# Fitting a helical minibinder to a LytTR-type domain

How can a small protein grip a surface where greasy side chains alternate with acidic ones and with backbone groups that need hydrogen-bond partners? That was the problem posed by this site on an HTH LytTR-type domain-containing protein from Lactococcus. Every structure and outcome here was computed, and none was measured in an assay.

The target: MKLKKQIDPNIEEAEIVIVARRQEEFSAIVKEYHLEDLSSIDNEKLYLATNKGFEIVNIREILYLKSEKNYLDFHMTDGVIRVRSPLYFYEKKLALNFIKISRNTLVNFEQIRRLETDFVYGVLLYLGNEKLPVSRKYLANINKKLEEGAKK

The starting binder: DDEDDEDDEDDEEEEEEEAEFSEEAQELKRLVNRAFAQMLRMYRNDPYSPEERRQFIRTFRPLLREFLRERRRIRARRRQ

Modelled complex:
């Protein structure tokens, strides 16, 4: 592993740049040096405490989160994982690629296949085999995310 | 008076199938949907500047607002 030194008095904050061939190597470096809390790290995995034990999920495989009373459902490409947690806890943790589309729904913007308007439902997001309506109050979140671009 | 009006409310989605929009409203819907498709492409893979993205969204917002206004008008007329 190489370490490069650059001193630049014009930057606003120090940077750590990790260049790796594979994701497994990147994750090992992050874990070894305890870099998990850096805001610029794209965390690939979540550890979810369910009533039957821990589940490890890849963040890019999450379609959307939906809260219902005291539970939060992680809708995955291959199933649903239920945890006992409020939605706001994950709004901050997943803010890089997830947007809120209603009081109880947080969607992975990278998983949206199509955006459509409908006279019955207003604005619809298509994710996996589902379509989710966007509450009018949250439409600005879609425009803001589209303006920012992928992987910002 | 224990009517099944709540069941009628659940059938509201069926009421909206066919006679809810004019040719002008349908054209507006199509234009908004084309704009959404373009913006999603710009988000993912389009080599574009942030300025171009902002410009497109600036022209899109009034279009979406007009669609939502027309949708609200159509739904209000259905109540009559």
């Amino acid at each position: 592993m190489k370490l490069k030194k650059q001193i630049d008095p014009n930057i606003e904050e120090a940077e750590i740049v990790i260049v790796a061939r594979r994701q497994e190597e990147f994750s090992a470096i992050v874990k070894e040096y305890h870099l998990e809390d850096l805001s610029s790290i794209d965390n690939e995995k979540l550890y979810l405490a369910t009533n039957k034990g821990f589940e490890i999920v890849n963040i890019r495989e999450i379609l959307y989160l939906k809260s219902e009373k005291n539970y939060l459902d992680f809708h995955m490409t291959d199933g649903v994982i239920r945890v006992r947690s409020p939605l706001y806890f994950y709004e901050k943790k997943l803010a890089l690629n997830f947007i809120k589309i209603s009081r109880n729904t947080l969607v992975n913007f990278e998983q949206i296949r199509r955006l459509e308007t409908d006279f019955v439902y207003g604005v619809l997001l298509y994710l996996g085999n589902e379509k989710l309506p966007v509450s009018r109050k949250y439409l600005a979140n879609i425009n803001k995310k589209l303006e920012e671009g992928a992987k910002k | 008076d224990d009517e099944d009006d709540e069941d009628d409310e659940d059938d509201e989605e069926e009421e909206e199938e066919e006679a809810e929009f004019s040719e002008e409203a349908q054209e507006l819907k199509r234009l908004v949907n084309r704009a959404f498709a373009q913006m999603l492409r710009m988000y993912r893979n389009d080599p574009y500047s942030p300025e171009e993205r902002r410009q497109f969204i600036r022209t899109f917002r009034p279009l979406l607002r007009e669609f939502l206004r027309e949708r609200r008008r159509i739904r209000a007329r259905r109540r009559q």

The 80-residue binder laid two helices across the site and served as the first lead. Residues numbered above 100 belong to the target, and all others to the binder.

## Lys29 to Leu, Val32 to Ile, Tyr43 to Arg

All three sat on the first helix. Lys29 touched the target's Phe119, and Val32 its Thr117. Tyr43 nestled among Phe109, Lys145, Leu146 and Gly149, hydrogen-bonding to Glu110 and, through its backbone, to Ala150.

The predicted interaction suffered badly, and no reliable pose emerged. Losing so well-connected a ring was a plausible cause, though the edits could not be separated.

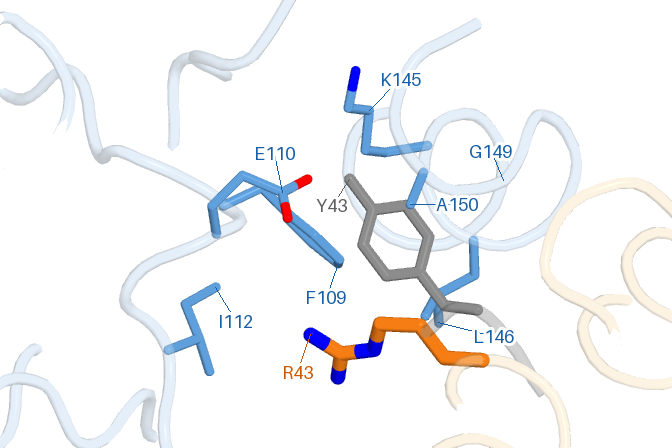
Tyr43 to Arg, laid onto the earlier pose near Phe109, Glu110 and Leu146, with the old side chain gray, the new orange and target residues blue. The close-ups each come from a single predicted structure, whose polar contacts are dashed; a bond that most other predictions lack is treated as absent in the text.

## Arg61 to Ala, Leu64 to Phe, Arg71 to Ala

On the second helix, Arg61 brushed Asn143, and Leu64 grazed Thr117 and Val123. Arg71 hydrogen-bonded to the backbone of Phe119 and Val120.

Predicted affinity stood below that of the current lead. The binder shifted, with Ala61 meeting Glu147 and Phe64 reaching Val123, Ile142 and Asn143. Ala71 still touched Phe119, but its methyl group could donate no hydrogen bonds, which may have outweighed the added packing.

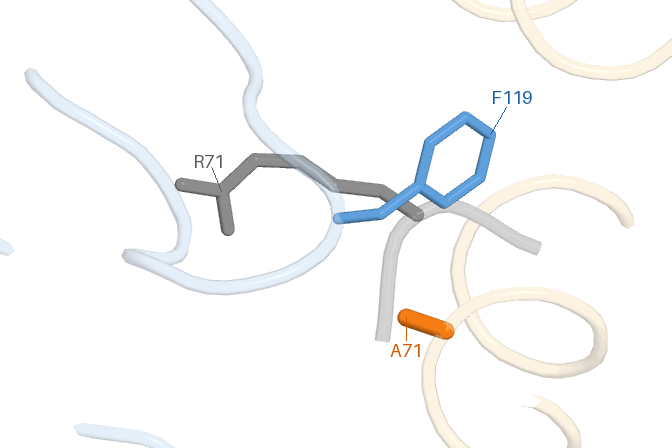
Arg71 to Ala beside Phe119, with the old binder laid onto the new pose.

## Gln26 to Met, Arg53 to Leu

Gln26 skimmed Phe119, while Arg53, on the second helix, lay against Glu147 and bonded to its backbone.

The model suggested that affinity stayed about where it was, and the lead was kept. Met26 remained peripheral, and Leu53 settled against Ala150, which Tyr43 released. New packing apparently offset the lost bonds.

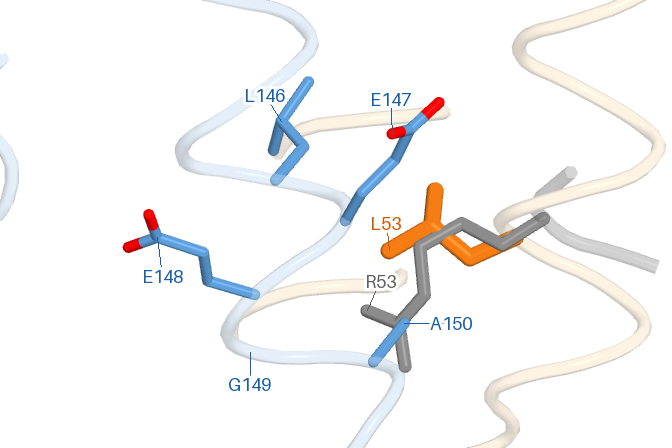
Arg53 to Leu beside the target stretch from Leu146 to Ala150.

## Lys29 to Glu, Tyr43 to Arg, Leu64 to Phe

This round altered Lys29's contact with Phe119, Tyr43's niche around Phe109 and Leu146, and Leu64's light touch on Val123.

In simulations, the variant bound far less favorably than the current lead and found no dependable pose. Arg43 was shared with the first round, which strengthened suspicion without proving it.

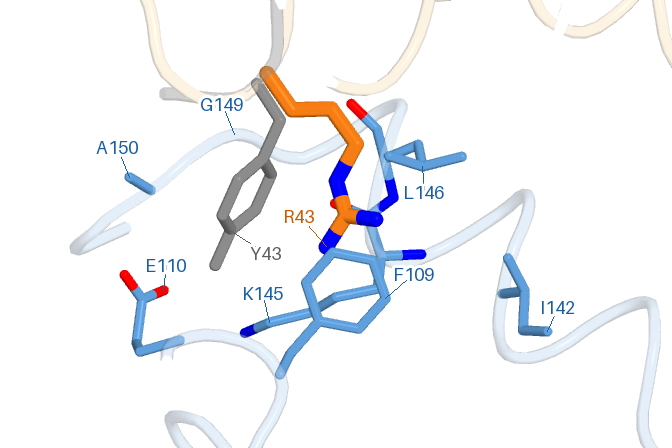
Tyr43 to Arg, laid onto the earlier pose among Phe109, Glu110, Lys145 and Leu146.

## Pro50 to Ala, Arg61 to Lys

Both lay on the second helix, where Pro50 had no steady target contact and Arg61 only brushed Asn143.

Predicted affinity increased, and this variant became the current lead. Lys61 packed against Asn143, Ala50 grazed Glu147, and the binder's Leu68 reached Arg136. The helix may have seated more closely, but neither edit could claim the credit alone.

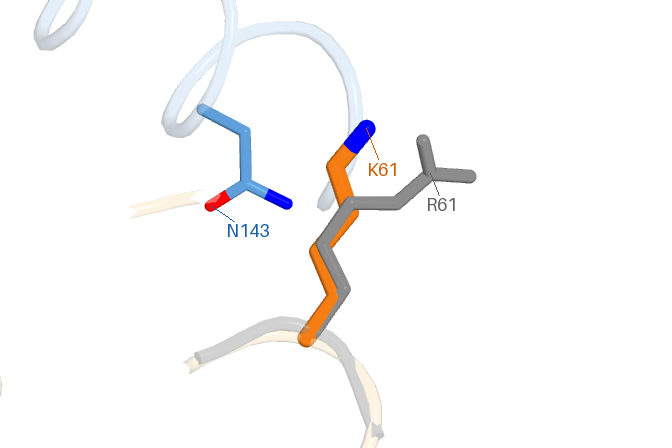
Arg61 to Lys beside Asn143.

## Tyr43 to Trp, Arg53 to Leu, Phe60 to Glu

Tyr43 held its bond to Glu110, Arg53 now bonded to the backbone of both Glu147 and Glu148, and Phe60 grazed Asn143.

The modelled interaction suffered. In a shifted pose, Trp43 kept Phe109 and Leu146 but lost tyrosine's hydrogen bonds. Leu53 moved to Ala150, Glu60 made no steady contact, and the binder's Arg54 lost its salt bridge to Glu147. Since Leu53 had been tolerated earlier, the bulkier ring or the new acid seemed likelier culprits.

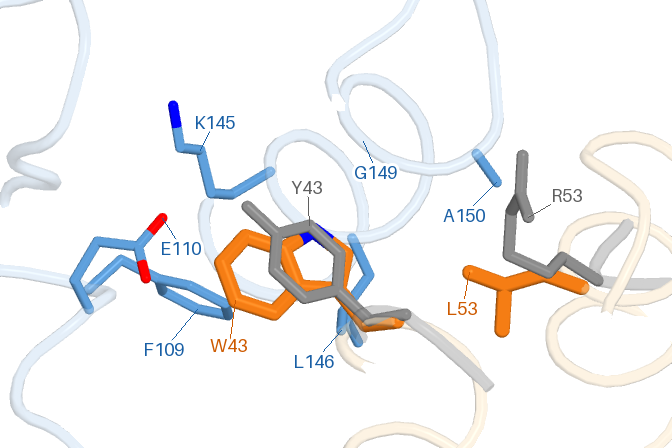
Tyr43 to Trp and Arg53 to Leu near Phe109, Glu110 and Ala150, with the old binder laid onto the new pose.

## Tyr43 to Arg, Ala50 to Ser, Arg71 to Trp

Tyr43 sat against Phe109 and Leu146, Ala50 grazed Glu147, and Arg71 gripped the backbone of Phe119 and Val120.

Computed affinity stood far below that of the current lead. The pose moved, and Arg43 formed a salt bridge with Glu110 but left Leu146. Ser50 lost contact, and Trp71 reached Tyr121 while giving up the Val120 bond. Pairing charges apparently could not repay the lost packing and hydrogen bonds.

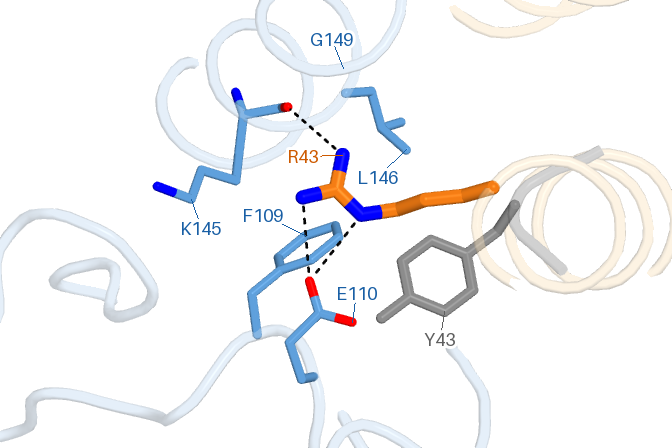
Tyr43 to Arg near Phe109, Glu110 and Lys145, with the old binder laid onto the new pose.

## Ile57 to Leu, Arg71 to Leu

Ile57, on the second helix, rested on Asn143, Leu146 and Glu147, while Arg71 bonded to the Phe119 loop.

The model suggested lower affinity than before. Leu57 kept the same partners, whereas Leu71 retained only packing on Phe119. This pointed toward arginine's guanidinium group, which suits exposed backbone carbonyls.

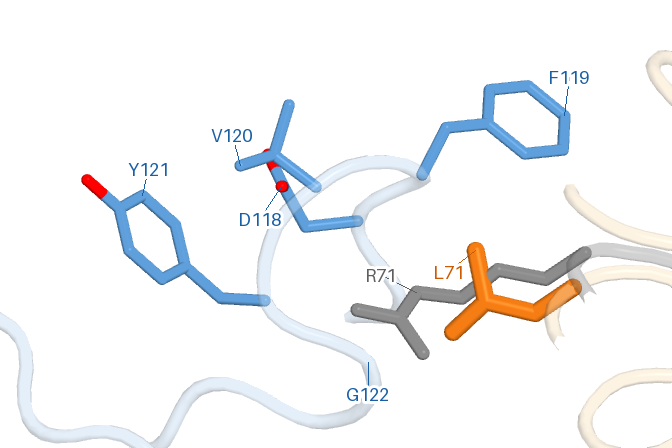
Arg71 to Leu beside the target loop from Asp118 to Gly122.

## Lys29 to Arg, Arg53 to His, Arg75 to Asn

Lys29 lay on Phe119, Arg53 bonded to the backbone of Glu147 and Glu148, and Arg75 skimmed Phe119 and Val120.

The simulated variant bound much less favorably than the current lead. Arg29 gained bonds to Thr117, His53 switched to the Leu146 backbone, and Asn75 only grazed Phe119. The binder shifted and Tyr43 released Ala150, but that release had been tolerated before, so the contacts left the size of the drop unexplained.

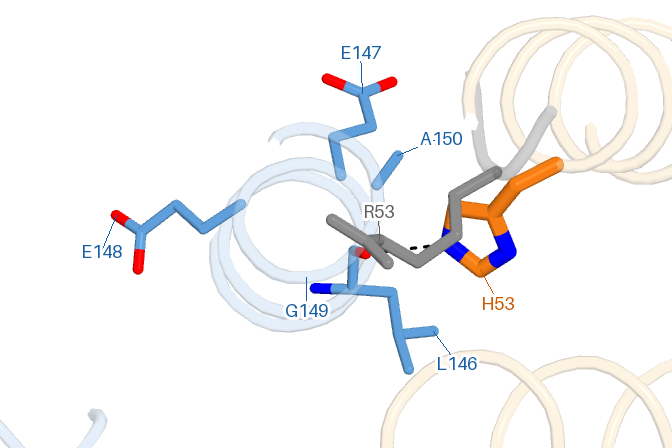
Arg53 to His beside Leu146, Glu147 and Ala150.

## Tyr43 to His, Phe67 to His

Tyr43 occupied its niche by Phe109, and Phe67, on the second helix, covered Thr117, Asp118 and Phe119.

Predicted affinity decreased sharply, leaving no trustworthy pose. Smaller, more polar rings probably served one or both patches poorly.

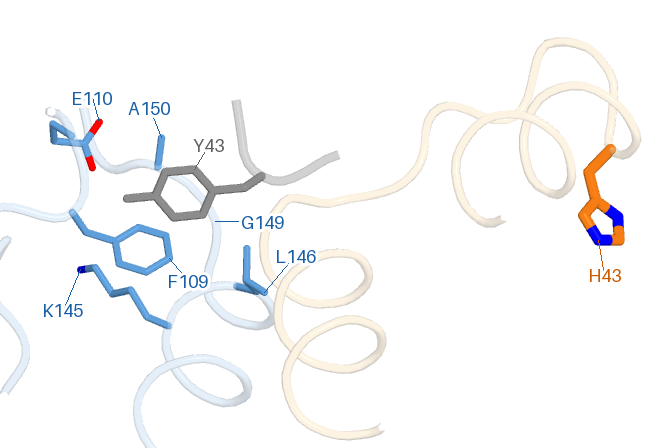
Tyr43 to His, laid onto the earlier pose near Phe109, Glu110 and Leu146.

## Phe21 to Ser, Ala25 to Glu

Phe21, in the loop before the first helix, and Ala25, within that helix, both packed against Phe119.

The predicted interaction suffered severely, with no convincing pose. Surrounding an aromatic ring with a hydroxyl and a carboxylate likely spoiled its nonpolar shelter.

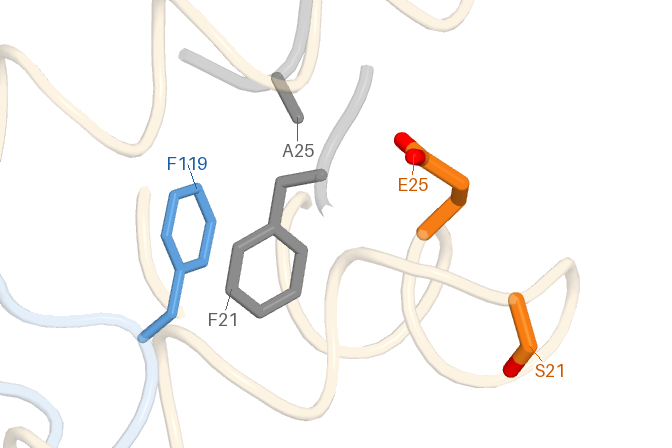
Phe21 to Ser and Ala25 to Glu, laid onto the earlier pose beside Phe119.

## Phe21 to Pro, Asn33 to Asp, Ile57 to Val

Phe21 touched Phe119, Asn33 on the first helix hydrogen-bonded to Thr117, and Ile57 rested on Asn143, Leu146 and Glu147.

Predicted affinity stood above that of the current lead, and all three edits were carried forward. Pro21 and Val57 kept their partners, and Asp33 preserved the Thr117 bonds despite the like charge of nearby Glu116. The binder's Lys29 gained a bond to the Thr117 backbone, and Leu40 reached Phe109. Smaller nonpolar side chains may have allowed a snugger fit, though no edit was isolated.

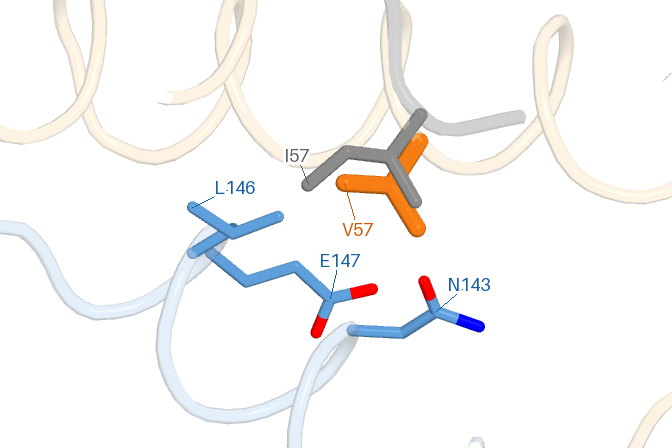
Ile57 to Val against Asn143, Leu146 and Glu147.

## Glu13 to Leu, Gln26 to Leu, Tyr48 to Pro

Glu13, in the acidic tail, and Tyr48, between the helices, had no steady target contacts. Gln26 skimmed Phe119.

The model suggested that affinity fell. Leu13 found Tyr121, Leu26 stayed peripheral, and Pro48 made no steady contact, while Arg54 left Glu147. Proline might have strained the connecting loop, but the contacts offered no clear cause.

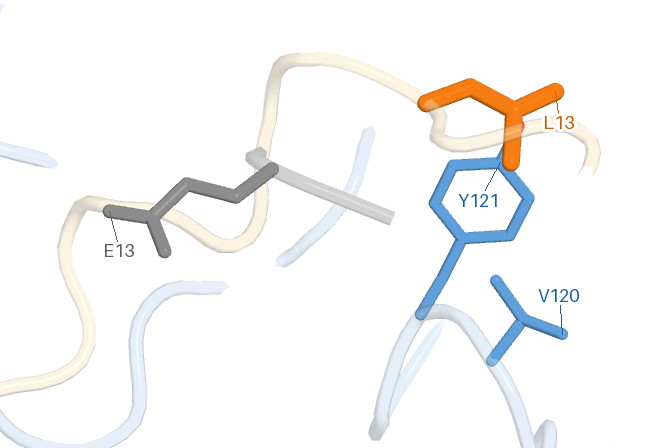
Glu13 to Leu near Val120 and Tyr121, with the old binder laid onto the new pose.

## Glu6 to Ala, Ala35 to Ser, Met39 to Ala

Glu6 brushed Arg136 and Lys137. On the first helix, Ala35 had no steady partner and Met39 touched Leu146.

In simulations, the variant bound about as favorably as the current lead, which stayed. Ala6 and Ser35 made no lasting contacts. Ala39 still touched Leu146 and was joined by Leu40, perhaps compensating for the shorter side chain.

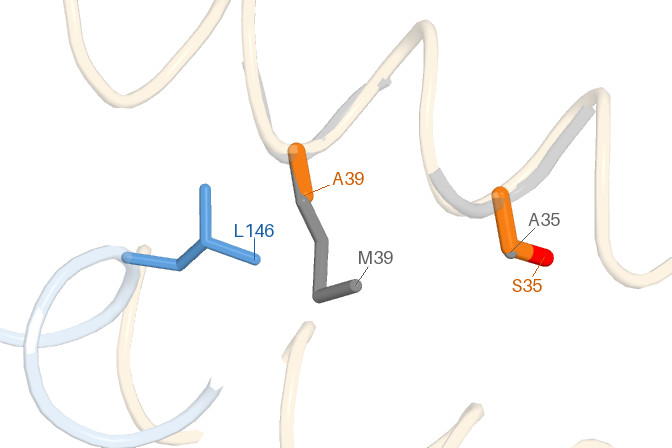
Met39 to Ala and Ala35 to Ser, shown with Leu146.

## Glu9 to Asp, Arg73 to Gln

Neither Glu9 in the tail nor Arg73 on the second helix touched the target steadily.

Predicted affinity was essentially maintained. Both replacements also stayed clear, which probably explained the indifference.

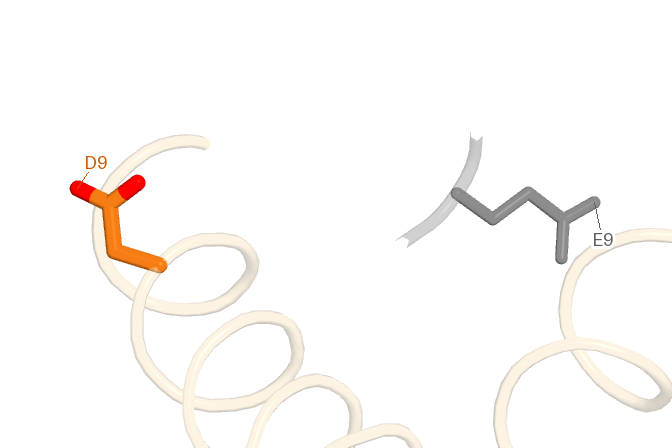
Glu9 to Asp, with the old binder laid onto the new pose and no target residue close enough to draw.

## Glu6 to Ala, Ala19 to Leu

Both preceded the first helix, where Glu6 grazed Arg136 and Lys137 and Ala19 had no steady partner.

The modelled interaction was largely unaffected. Neither new residue engaged the target, suggesting that the fleeting attraction of Glu6 counted for little.

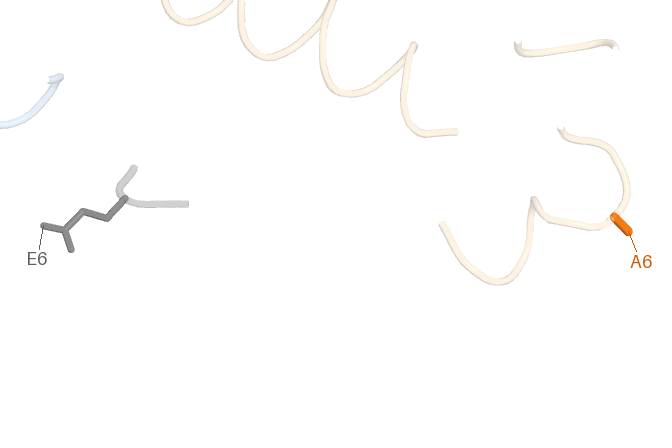
Glu6 to Ala, with the old binder laid onto the new pose and no target residue within drawing range.

## Asp4 to Tyr, Glu18 to Tyr, Phe67 to Tyr

Asp4 and Glu18 lacked steady contacts in the tail, while Phe67 covered Thr117, Asp118 and Phe119.

Computed affinity stood roughly level with that of the current lead, so nothing was adopted. Tyr67 added bonds to the backbone of Asp118 and Gly122, Tyr4 reached Leu139, Ala140 and Asn143, and Tyr18 stayed free. The costs of burying a hydroxyl and ordering the tail may have cancelled these gains.

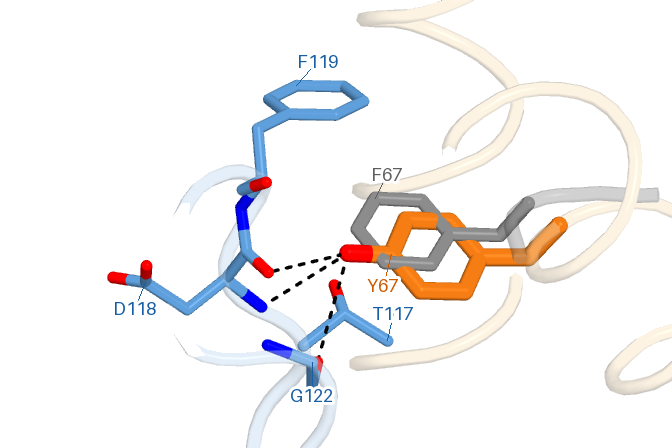
Phe67 to Tyr among Thr117, Asp118, Phe119 and Gly122.

## Asp7 to Glu, Glu14 to Pro, Met39 to Ala

Asp7 had no steady partner, Glu14 grazed Val120, and Met39 touched Leu146.

The model left affinity about where it was. The replacements behaved like their predecessors, although Leu40 left Phe109 and Arg114. Methionine's length again seemed dispensable.

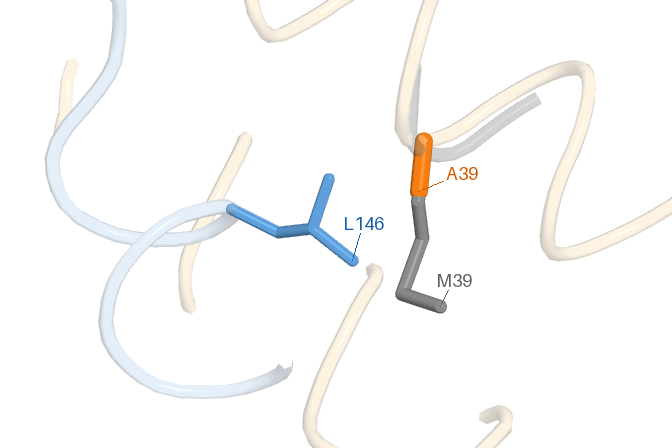
Met39 to Ala beside Leu146.

## Asp11 to Met, Gln26 to Leu

Asp11 in the tail brushed Tyr121, and Gln26 skimmed Phe119.

The simulated variant bound about as favorably as the current lead. Met11 made no steady contact, Leu26 remained marginal, and the binder's Asp10 paired with Arg103 to no evident benefit. Leu26 thus seemed an unlikely cause of the earlier decline.

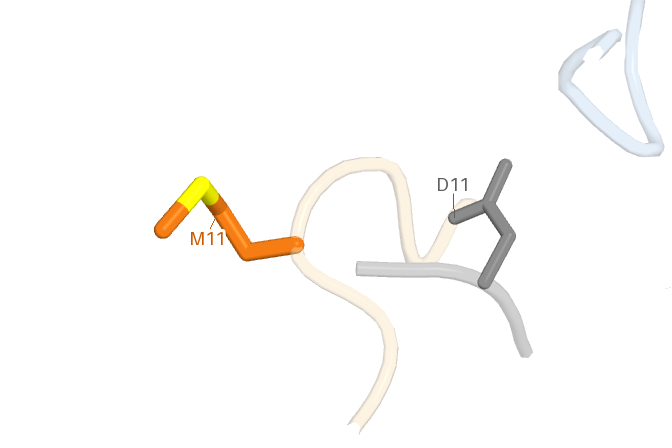
Asp11 to Met, with the old binder laid onto the new pose and no target residue near enough to show.

## What the target asked of a binder

The best design carried Phe21 to Pro, Asn33 to Asp, Pro50 to Ala, Ile57 to Val and Arg61 to Lys. Its modelled interface was confident, and its predicted binding far better than at the start.

The final binder: DDEDDEDDEDDEEEEEEEAEPSEEAQELKRLVDRAFAQMLRMYRNDPYSAEERRQFVRTFKPLLREFLRERRRIRARRRQ

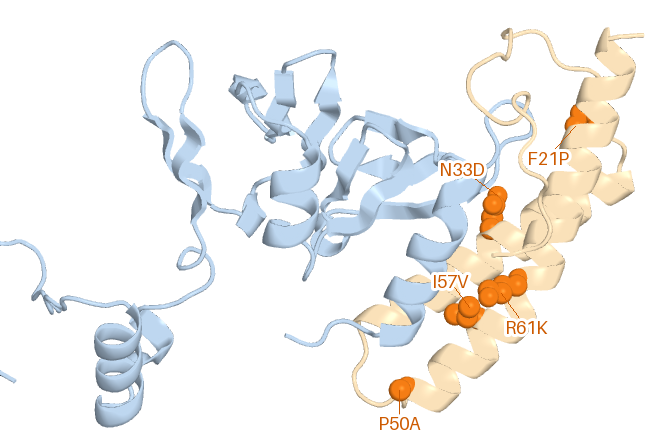
The whole final complex, with the target pale blue, the binder pale orange and side chains that differ from the start as orange spheres.

The predictions favored two anchoring regions, although grouped edits left individual contributions uncertain. In one, Tyr43 offered a ring to the target's Phe109 and Leu146 and a hydroxyl to Glu110, with Val57 also covering Leu146. In the other, nonpolar Pro21, Ala25, Phe67 and Ile74 surrounded the target's Phe119, while Arg71 bonded to that loop's backbone. Between them, Phe36 packed on Leu115 and Val123, and Asp33 hydrogen-bonded to Thr117.

The predictions disfavored every variant that replaced Tyr43 or Arg71, as well as the one that put polar side chains at both 21 and 25. They tolerated Ala39, Leu53, Tyr67 and most tail edits, and they gave no reliable reward for extra contacts alone.